# Varying an antibody Fv against a PhzA/B-like protein

The target is a PhzA/B-like protein from Streptomyces.

Target sequence: MTKTVDDNAPFGANSPFFRIIKEGLDGLVDGEDYYDLLTENVVFEYVITVPGYPRRVEGRQGIIDLYSDYGDYIKLHSADNLRVHRDPDTSTVVLEYEVHGTSAVTGRPYDNHFVSVVAIKDRKVTHWRDYLDPIAVFDAQGWPQGGRS

Starting Fv, with each chain numbered sequentially: VH: EVQLQESGPSLVKPSQTLSLTCSVTGDSVAKGAWSWIRKFPGNKLEYMGYIFIGGILNYHPSLKSRISITRDTSKNQHYLQLSSVTTEDTATYYCANLLKGYWGEGTLVTVSA VL: DIVLTQSPATLSVTPGDSVSLSCRASQSVEFLLHWYQQKSHESPRLLIKYTSELVSGIPSRFSGSGSGTDFTLSINSVETEDFGMYFCQQGKTPNKTFGGGTKLEIK

The predicted pose of the binder on its target:
Amino acid sequence: MTKTVDDNAPFGANSPFFRIIKEGLDGLVDGEDYYDLLTENVVFEYVITVPGYPRRVEGRQGIIDLYSDYGDYIKLHSADNLRVHRDPDTSTVVLEYEVHGTSAVTGRPYDNHFVSVVAIKDRKVTHWRDYLDPIAVFDAQGWPQGGRS
Amino acid sequence: EVQLQESGPSLVKPSQTLSLTCSVTGDSVAKGAWSWIRKFPGNKLEYMGYIFIGGILNYHPSLKSRISITRDTSKNQHYLQLSSVTTEDTATYYCANLLKGYWGEGTLVTVSA
Amino acid sequence: DIVLTQSPATLSVTPGDSVSLSCRASQSVEFLLHWYQQKSHESPRLLIKYTSELVSGIPSRFSGSGSGTDFTLSINSVETEDFGMYFCQQGKTPNKTFGGGTKLEIK
Repeated sequence: MTKTVDDNAPFGANSPFFRIIKEGLDGLVDGEDYYDLLTENVVFEYVITVPGYPRRVEGRQGIIDLYSDYGDYIKLHSADNLRVHRDPDTSTVVLEYEVHGTSAVTGRPYDNHFVSVVAIKDRKVTHWRDYLDPIAVFDAQGWPQGGRS
Repeated sequence: EVQLQESGPSLVKPSQTLSLTCSVTGDSVAKGAWSWIRKFPGNKLEYMGYIFIGGILNYHPSLKSRISITRDTSKNQHYLQLSSVTTEDTATYYCANLLKGYWGEGTLVTVSA
Repeated sequence: DIVLTQSPATLSVTPGDSVSLSCRASQSVEFLLHWYQQKSHESPRLLIKYTSELVSGIPSRFSGSGSGTDFTLSINSVETEDFGMYFCQQGKTPNKTFGGGTKLEIK
């Protein structure tokens, strides 16, 4: 299995994000980093998100491109409080988890809570739907233009 | 390789608006934090502000009433406007992405009657 | 604003000497302190980020240390290409600030 990114890159094999996702999807998927868990034609959606992020990204390469600069925005230190919800009759898994880091842009703490709805087929992720807390992003990175004065 | 290039007038009269363009190749202005910094005579560097993902802005408080930073993602450019300039605004202006270490070549802007 | 005070203002050395440049912050910037080099007629060049992380492509003779309010850029065995201005920059607040600079010049 060929690695998509360096082990120490964001979402690489040693990242706190990959570690918690691998734990949450244990026994269901194969891959050596986050991107390697995904099918080539995966669909990624931001269901609750912030301005500037796309609503939908098609394809693994599109997701790699979207997150290529993640470490330039946020330095993740840890992820925790994982809760896993599986339907025994479907291949959908719902993950609740927290991520903790520092904004590389502002120096402020970043603490977010995610819900990821993950569809799996043939040991790979085919669809990834993220719900994030936009307030956590705004508090860490700053409020949108014309936001709060 | 990523390149940043400032363009705009080199001479501006007091009370006018200074307008500069930063053209970016090799990376996207839609992502990251894109800053303007100026260097005064005497090697004093001053951060002016940035524009970030989703239109998130930060302006230095001393400039907040006079500064505007915007972008055009289709042209892959971002822009500085500084209104009501005085001779104290004479400086070399740089566009930059501080976190990635990208800097333009700088453009000297002189404010003179 | 967080004031960064760099010392000395000028440091005259012979190639081969090892030197340390100081940056002191008016309040804690934790680990969010970066170092730039600017040679005559060039744009600033990022050397060290987050106190001690050497930027890819920067020679290993450069190193950074410190925390909180006191930071040091060290150059082990200065080479002729190292002469120029050095600035620290804090990333702890959205309103970034730069130090006044240290000029490294040939003795």

All structures and outcomes here are computational predictions, and none has been tested in the laboratory.

## Variant 1: heavy-chain Gly32Asn

Heavy-chain Gly32Asn is predicted to impair binding severely. In the baseline, which is the best design so far and at this point the starting Fv, Gly32 of CDR-H1 makes a backbone hydrogen bond to the target's Tyr73. With asparagine, no reliable binding arrangement emerges. Glycine permits close approach and unusual backbone angles, so an added side chain may crowd the site or reshape the loop. The baseline keeps Gly32.

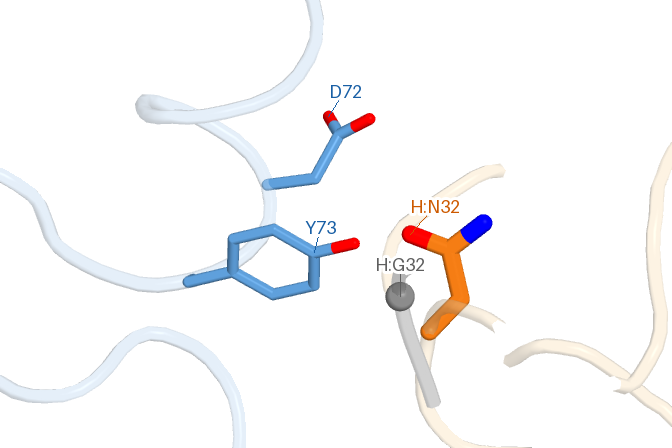
Heavy-chain Gly32Asn beside target Asp72 and Tyr73, with the old side chain in gray, the new one in orange and target residues in blue. Only one of the repeated predictions is pictured each time, with dashes for its possible hydrogen bonds; the description keeps to bonds found in a majority of the models.

## Variant 2: heavy-chain Gly55Leu

The heavy-chain change Gly55Leu is predicted to be highly damaging. Gly55 lies in CDR-H2, where its backbone hydrogen-bonds to the backbone of the target's Gln145. The leucine variant cannot be placed on the target with confidence. A bulky side chain plausibly disturbs a turn that relies on glycine, or holds the two backbones apart. The change is dropped.

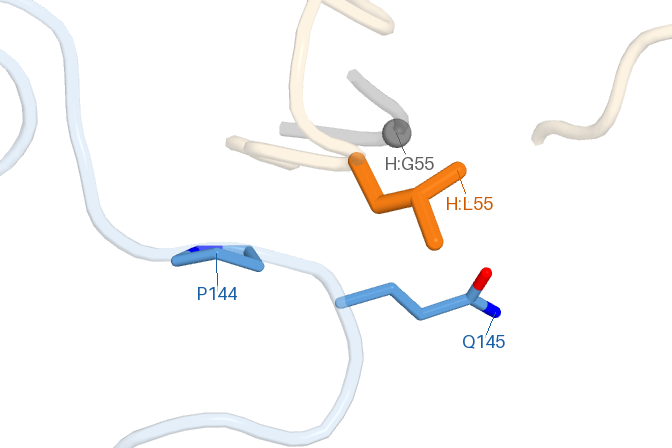
Heavy-chain Gly55Leu near target Pro144 and Gln145, with the variant laid onto the baseline's pose.

## Variant 3: light-chain Leu32Tyr

For light-chain Leu32Tyr, the prediction is a large impairment of binding. Leu32 of CDR-L1 rests against the target's Gly107, and with tyrosine the modelled complex becomes uncertain. Because Gly107 has no side chain, the leucine lies against the target's backbone, where a longer, rigid ring may not fit. Leucine stays.

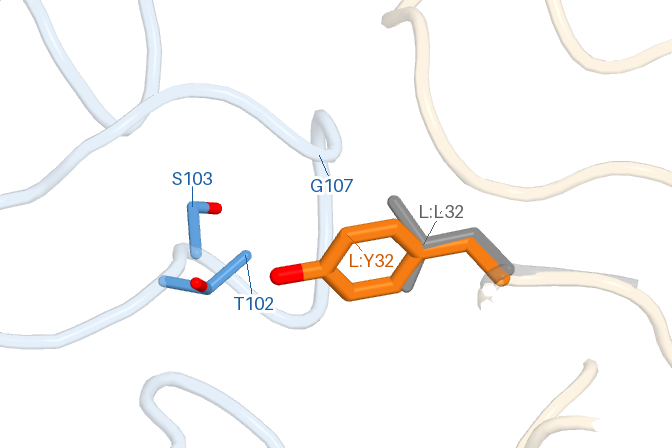
Light-chain Leu32Tyr near target Thr102, Ser103 and Gly107, with the variant superimposed on the baseline's pose.

## Variant 4: light-chain Tyr50Asp

Light-chain Tyr50Asp is predicted to be damaging. Tyr50 of CDR-L2 lies against the target's Lys75, whereas aspartate finds no lasting partner. The salt bridge from light-chain Glu53 to Lys75 also disappears, as do the contacts of heavy-chain Gly32 and Ile53 with target Tyr73. Heavy-chain Ile56 and Leu99 newly reach target Phe138 and Tyr73, respectively, without making up the loss.

An acid might seem a natural partner for lysine. However, lysine also has a long hydrocarbon stem, which a ring can cover and a short aspartate probably cannot. The baseline retains Tyr50.

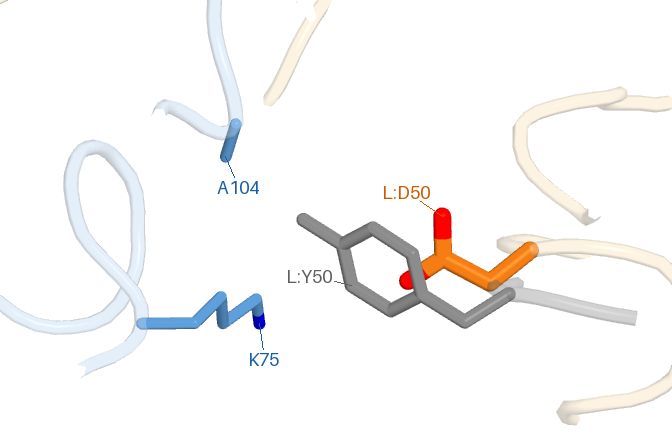
Light-chain Tyr50Asp with target Lys75 and Ala104.

## Variant 5: heavy-chain Gly55Ala

Heavy-chain Gly55Ala is predicted to impair binding. The backbone hydrogen bond to target Gln145 gives way to a glancing contact. Elsewhere in the heavy chain, Gly32 loses its hydrogen bond to target Tyr73, Ile56 leaves Gln141, and Lys100 no longer lies snugly against Asp69.

Even a methyl group carries a cost here, though a smaller one than leucine. Together, the two variants suggest that this loop needs the compactness or backbone freedom of glycine, which is kept.

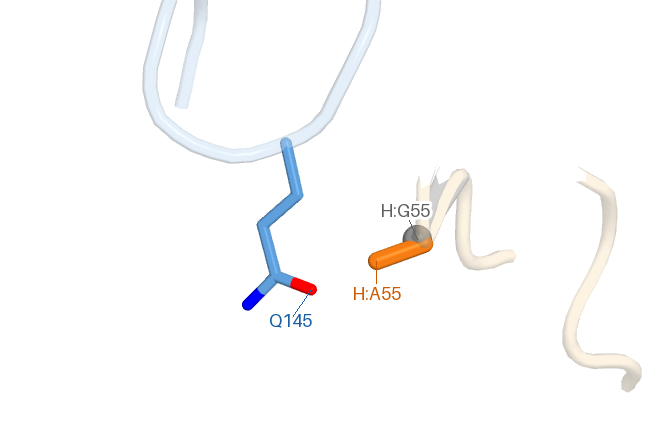
Heavy-chain Gly55Ala near target Gln145, with the old binder laid onto the new pose.

## Variant 6: heavy-chain Lys31Arg

The heavy-chain change Lys31Arg is predicted to be tolerated. Lys31 of CDR-H1 forms a salt bridge with the target's Asp69, and arginine forms it too, as suits another long, positively charged side chain. Heavy-chain Leu57 loses contact with target Gln145 at no evident cost. With nothing clearly gained, the baseline keeps lysine.

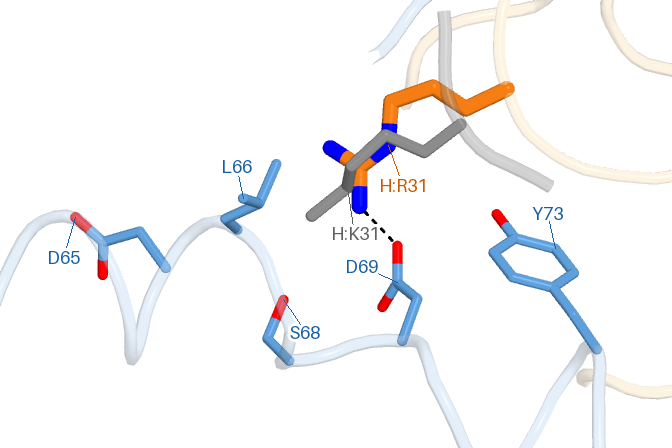
Heavy-chain Lys31Arg among target Asp65, Leu66, Ser68, Asp69 and Tyr73.

## Variant 7: heavy-chain Lys31Ala

At the same heavy-chain position, Lys31Ala is predicted to be severely damaging. Alanine cannot form the salt bridge to target Asp69, and no dependable model of the complex results. Since arginine serves as well as lysine, the likely requirement is a positive charge with enough reach. That charge may also offset heavy-chain Asp27, which lies unfavorably close to Asp69 in the starting design. Alanine is not adopted.

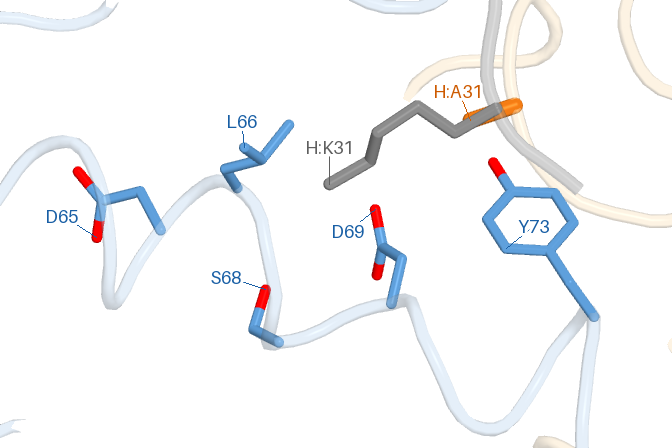
Heavy-chain Lys31Ala with target Asp65, Leu66, Ser68, Asp69 and Tyr73.

## Variant 8: heavy-chain Leu57Ile

Heavy-chain Leu57Ile leaves predicted binding about the same. Leu57 of CDR-H2 rests on the target's Gln145, which isoleucine only grazes, while heavy-chain Leu99 gains a contact with target Asp72. The Leu57 contact has now faded in two tolerated variants, so it probably contributes little. The baseline is unchanged.

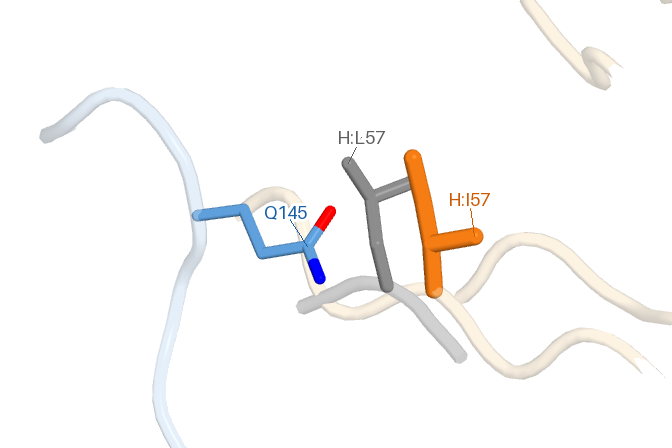
Heavy-chain Leu57Ile beside target Gln145.

## Variant 9: heavy-chain Ala33Met

Heavy-chain Ala33Met is predicted to improve binding. Both the old and the new residue at this CDR-H1 position sit against the target's Val105. Methionine is longer, flexible and nonpolar, so it may fill the space around the valine more completely.

Other contacts shift as well. Light-chain Lys92 gains a hydrogen bond to the backbone of target Gly107, heavy-chain Leu99 meets target Asp72, and heavy-chain Leu57 leaves target Gln145. Part of the benefit may therefore come from a small resettling of the Fv. This variant becomes the baseline.

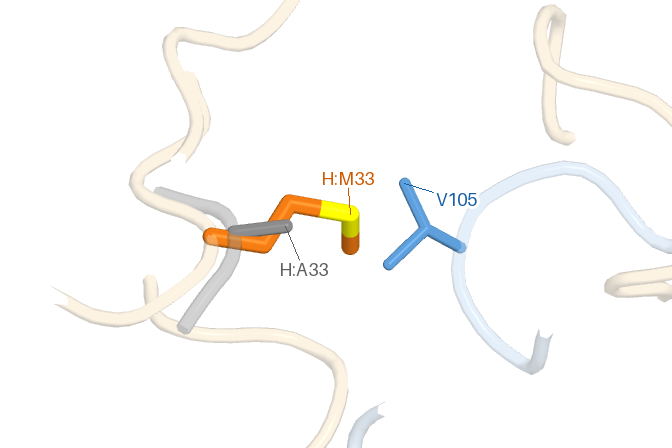
Heavy-chain Ala33Met against target Val105.

## Variant 10: light-chain Glu53Thr

On the new baseline, light-chain Glu53Thr is predicted to be tolerated. Glu53 of CDR-L2 forms a salt bridge with the target's Lys75, while threonine makes no persistent contact. Salt bridges exposed to water often add little, which may be the case here. The result also suggests that losing this bridge was not the main problem with light-chain Tyr50Asp. Glu53 remains, since threonine offers no clear gain.

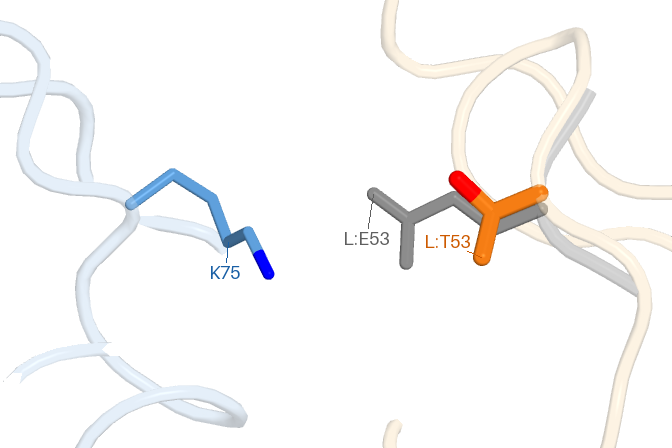
Light-chain Glu53Thr near target Lys75.

## Variant 11: heavy-chain Leu99Asn

A large loss of binding is predicted for heavy-chain Leu99Asn. In the baseline, Leu99 of CDR-H3 nestles against the target's Asp72, Tyr73 and Ala104. With asparagine, the Fv has no well-defined position on the target. The two side chains are broadly similar in shape, so polarity is the likely cause: an amide is costly to bury against a ring and a methyl group unless it finds hydrogen-bond partners. Leucine is retained.

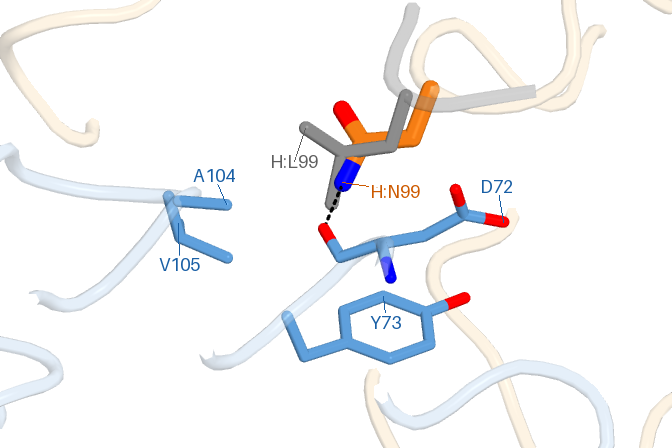
Heavy-chain Leu99Asn among target Asp72, Tyr73, Ala104 and Val105.

## Variant 12: heavy-chain Gly54Ala

Heavy-chain Gly54Ala is predicted to be neutral. Gly54 of CDR-H2 has no consistent contact with the target, and alanine only brushes target Pro51 and Pro144. Heavy-chain Gly32 and Ile53 lose their contacts with target Tyr73, and the contacts do not explain why this costs so little. Unlike its neighbor at 55, this position seems able to accept a methyl group. The baseline nonetheless keeps glycine.

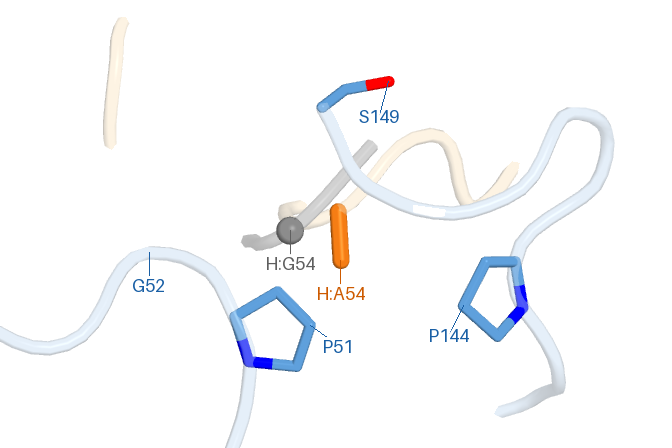
Heavy-chain Gly54Ala near target Pro51, Gly52, Pro144 and Ser149.

## Variant 13: light-chain Thr51Ile

Light-chain Thr51Ile is predicted to be advantageous. Neither threonine nor isoleucine at this CDR-L2 position makes sustained contact with the target, so the contacts do not explain the gain. Isoleucine keeps threonine's branched shape while removing its hydroxyl, and might steady the loop that carries light-chain Tyr50, but this is conjecture. The change joins heavy-chain Ala33Met in the baseline.

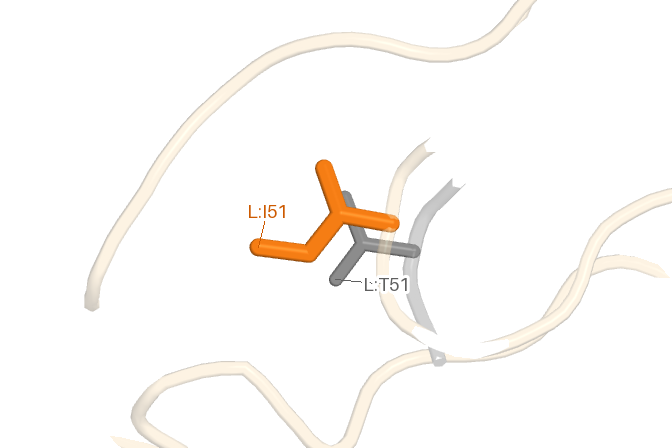
Light-chain Thr51Ile, with no target residue close enough to be drawn.

## Variant 14: light-chain Gly91Thr

The light-chain change Gly91Thr is predicted to impair binding. Gly91 of CDR-L3 lightly touches the target's Ala104, Thr106 and Gly107, whereas threonine skims only the latter two. Light-chain Leu32 gains a contact with target Thr102, and heavy-chain Ile53 loses one with target Gly52. These shifts suggest that the branched side chain nudges the Fv out of its preferred fit. Gly91 stays.

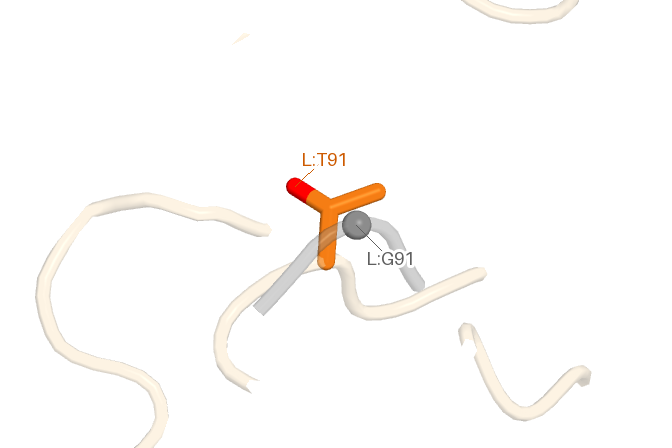
Light-chain Gly91Thr, with no target residue near enough to appear.

## The final design

The best design carries heavy-chain Ala33Met + light-chain Thr51Ile. It is predicted to bind far better than the starting Fv, and its interface is modelled with confidence.

Final sequence: VH: EVQLQESGPSLVKPSQTLSLTCSVTGDSVAKGMWSWIRKFPGNKLEYMGYIFIGGILNYHPSLKSRISITRDTSKNQHYLQLSSVTTEDTATYYCANLLKGYWGEGTLVTVSA VL: DIVLTQSPATLSVTPGDSVSLSCRASQSVEFLLHWYQQKSHESPRLLIKYISELVSGIPSRFSGSGSGTDFTLSINSVETEDFGMYFCQQGKTPNKTFGGGTKLEIK

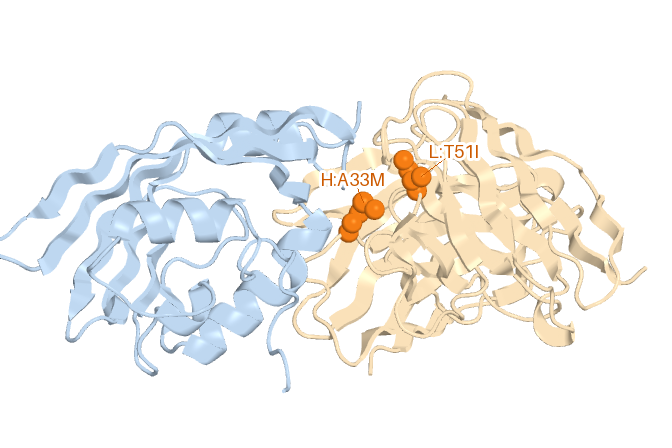
The final complex, with the target in pale blue, the binder in pale orange and the side chains that differ from the start as orange spheres.

## What this target wants from a binder

The predictions favor nonpolar cover for the target's Tyr73, Ala104 and Val105. Heavy-chain Met33, Tyr50, Phe52, Ile53 and Leu99 supply it, with methionine preferred to alanine at 33 and leucine strongly preferred to asparagine at 99. Heavy-chain Phe52 and Ile56 extend the interface to target Gln141, although neither was varied.

The target's Asp69 favors long, positive side chains: lysine or arginine at heavy-chain 31, accompanied by heavy-chain Lys100. At target Lys75, the ring of light-chain Tyr50 appears to matter more than an opposing charge. The target's stretch from Val105 to Gly107 offers backbone hydrogen bonds to light-chain Lys96 and Lys92, with light-chain Pro94 resting on Thr106. Isoleucine is favored at light-chain 51, for reasons that remain unclear.

The predictions argue against adding side chains at heavy-chain Gly32, heavy-chain Gly55 or light-chain Gly91, and against enlarging light-chain Leu32 to tyrosine. They also disfavor removing the charge at heavy-chain 31 or replacing light-chain Tyr50 with a short acid. Heavy-chain 54 and 57 and light-chain 53 tolerate the modest changes tried, but gain nothing clear from them.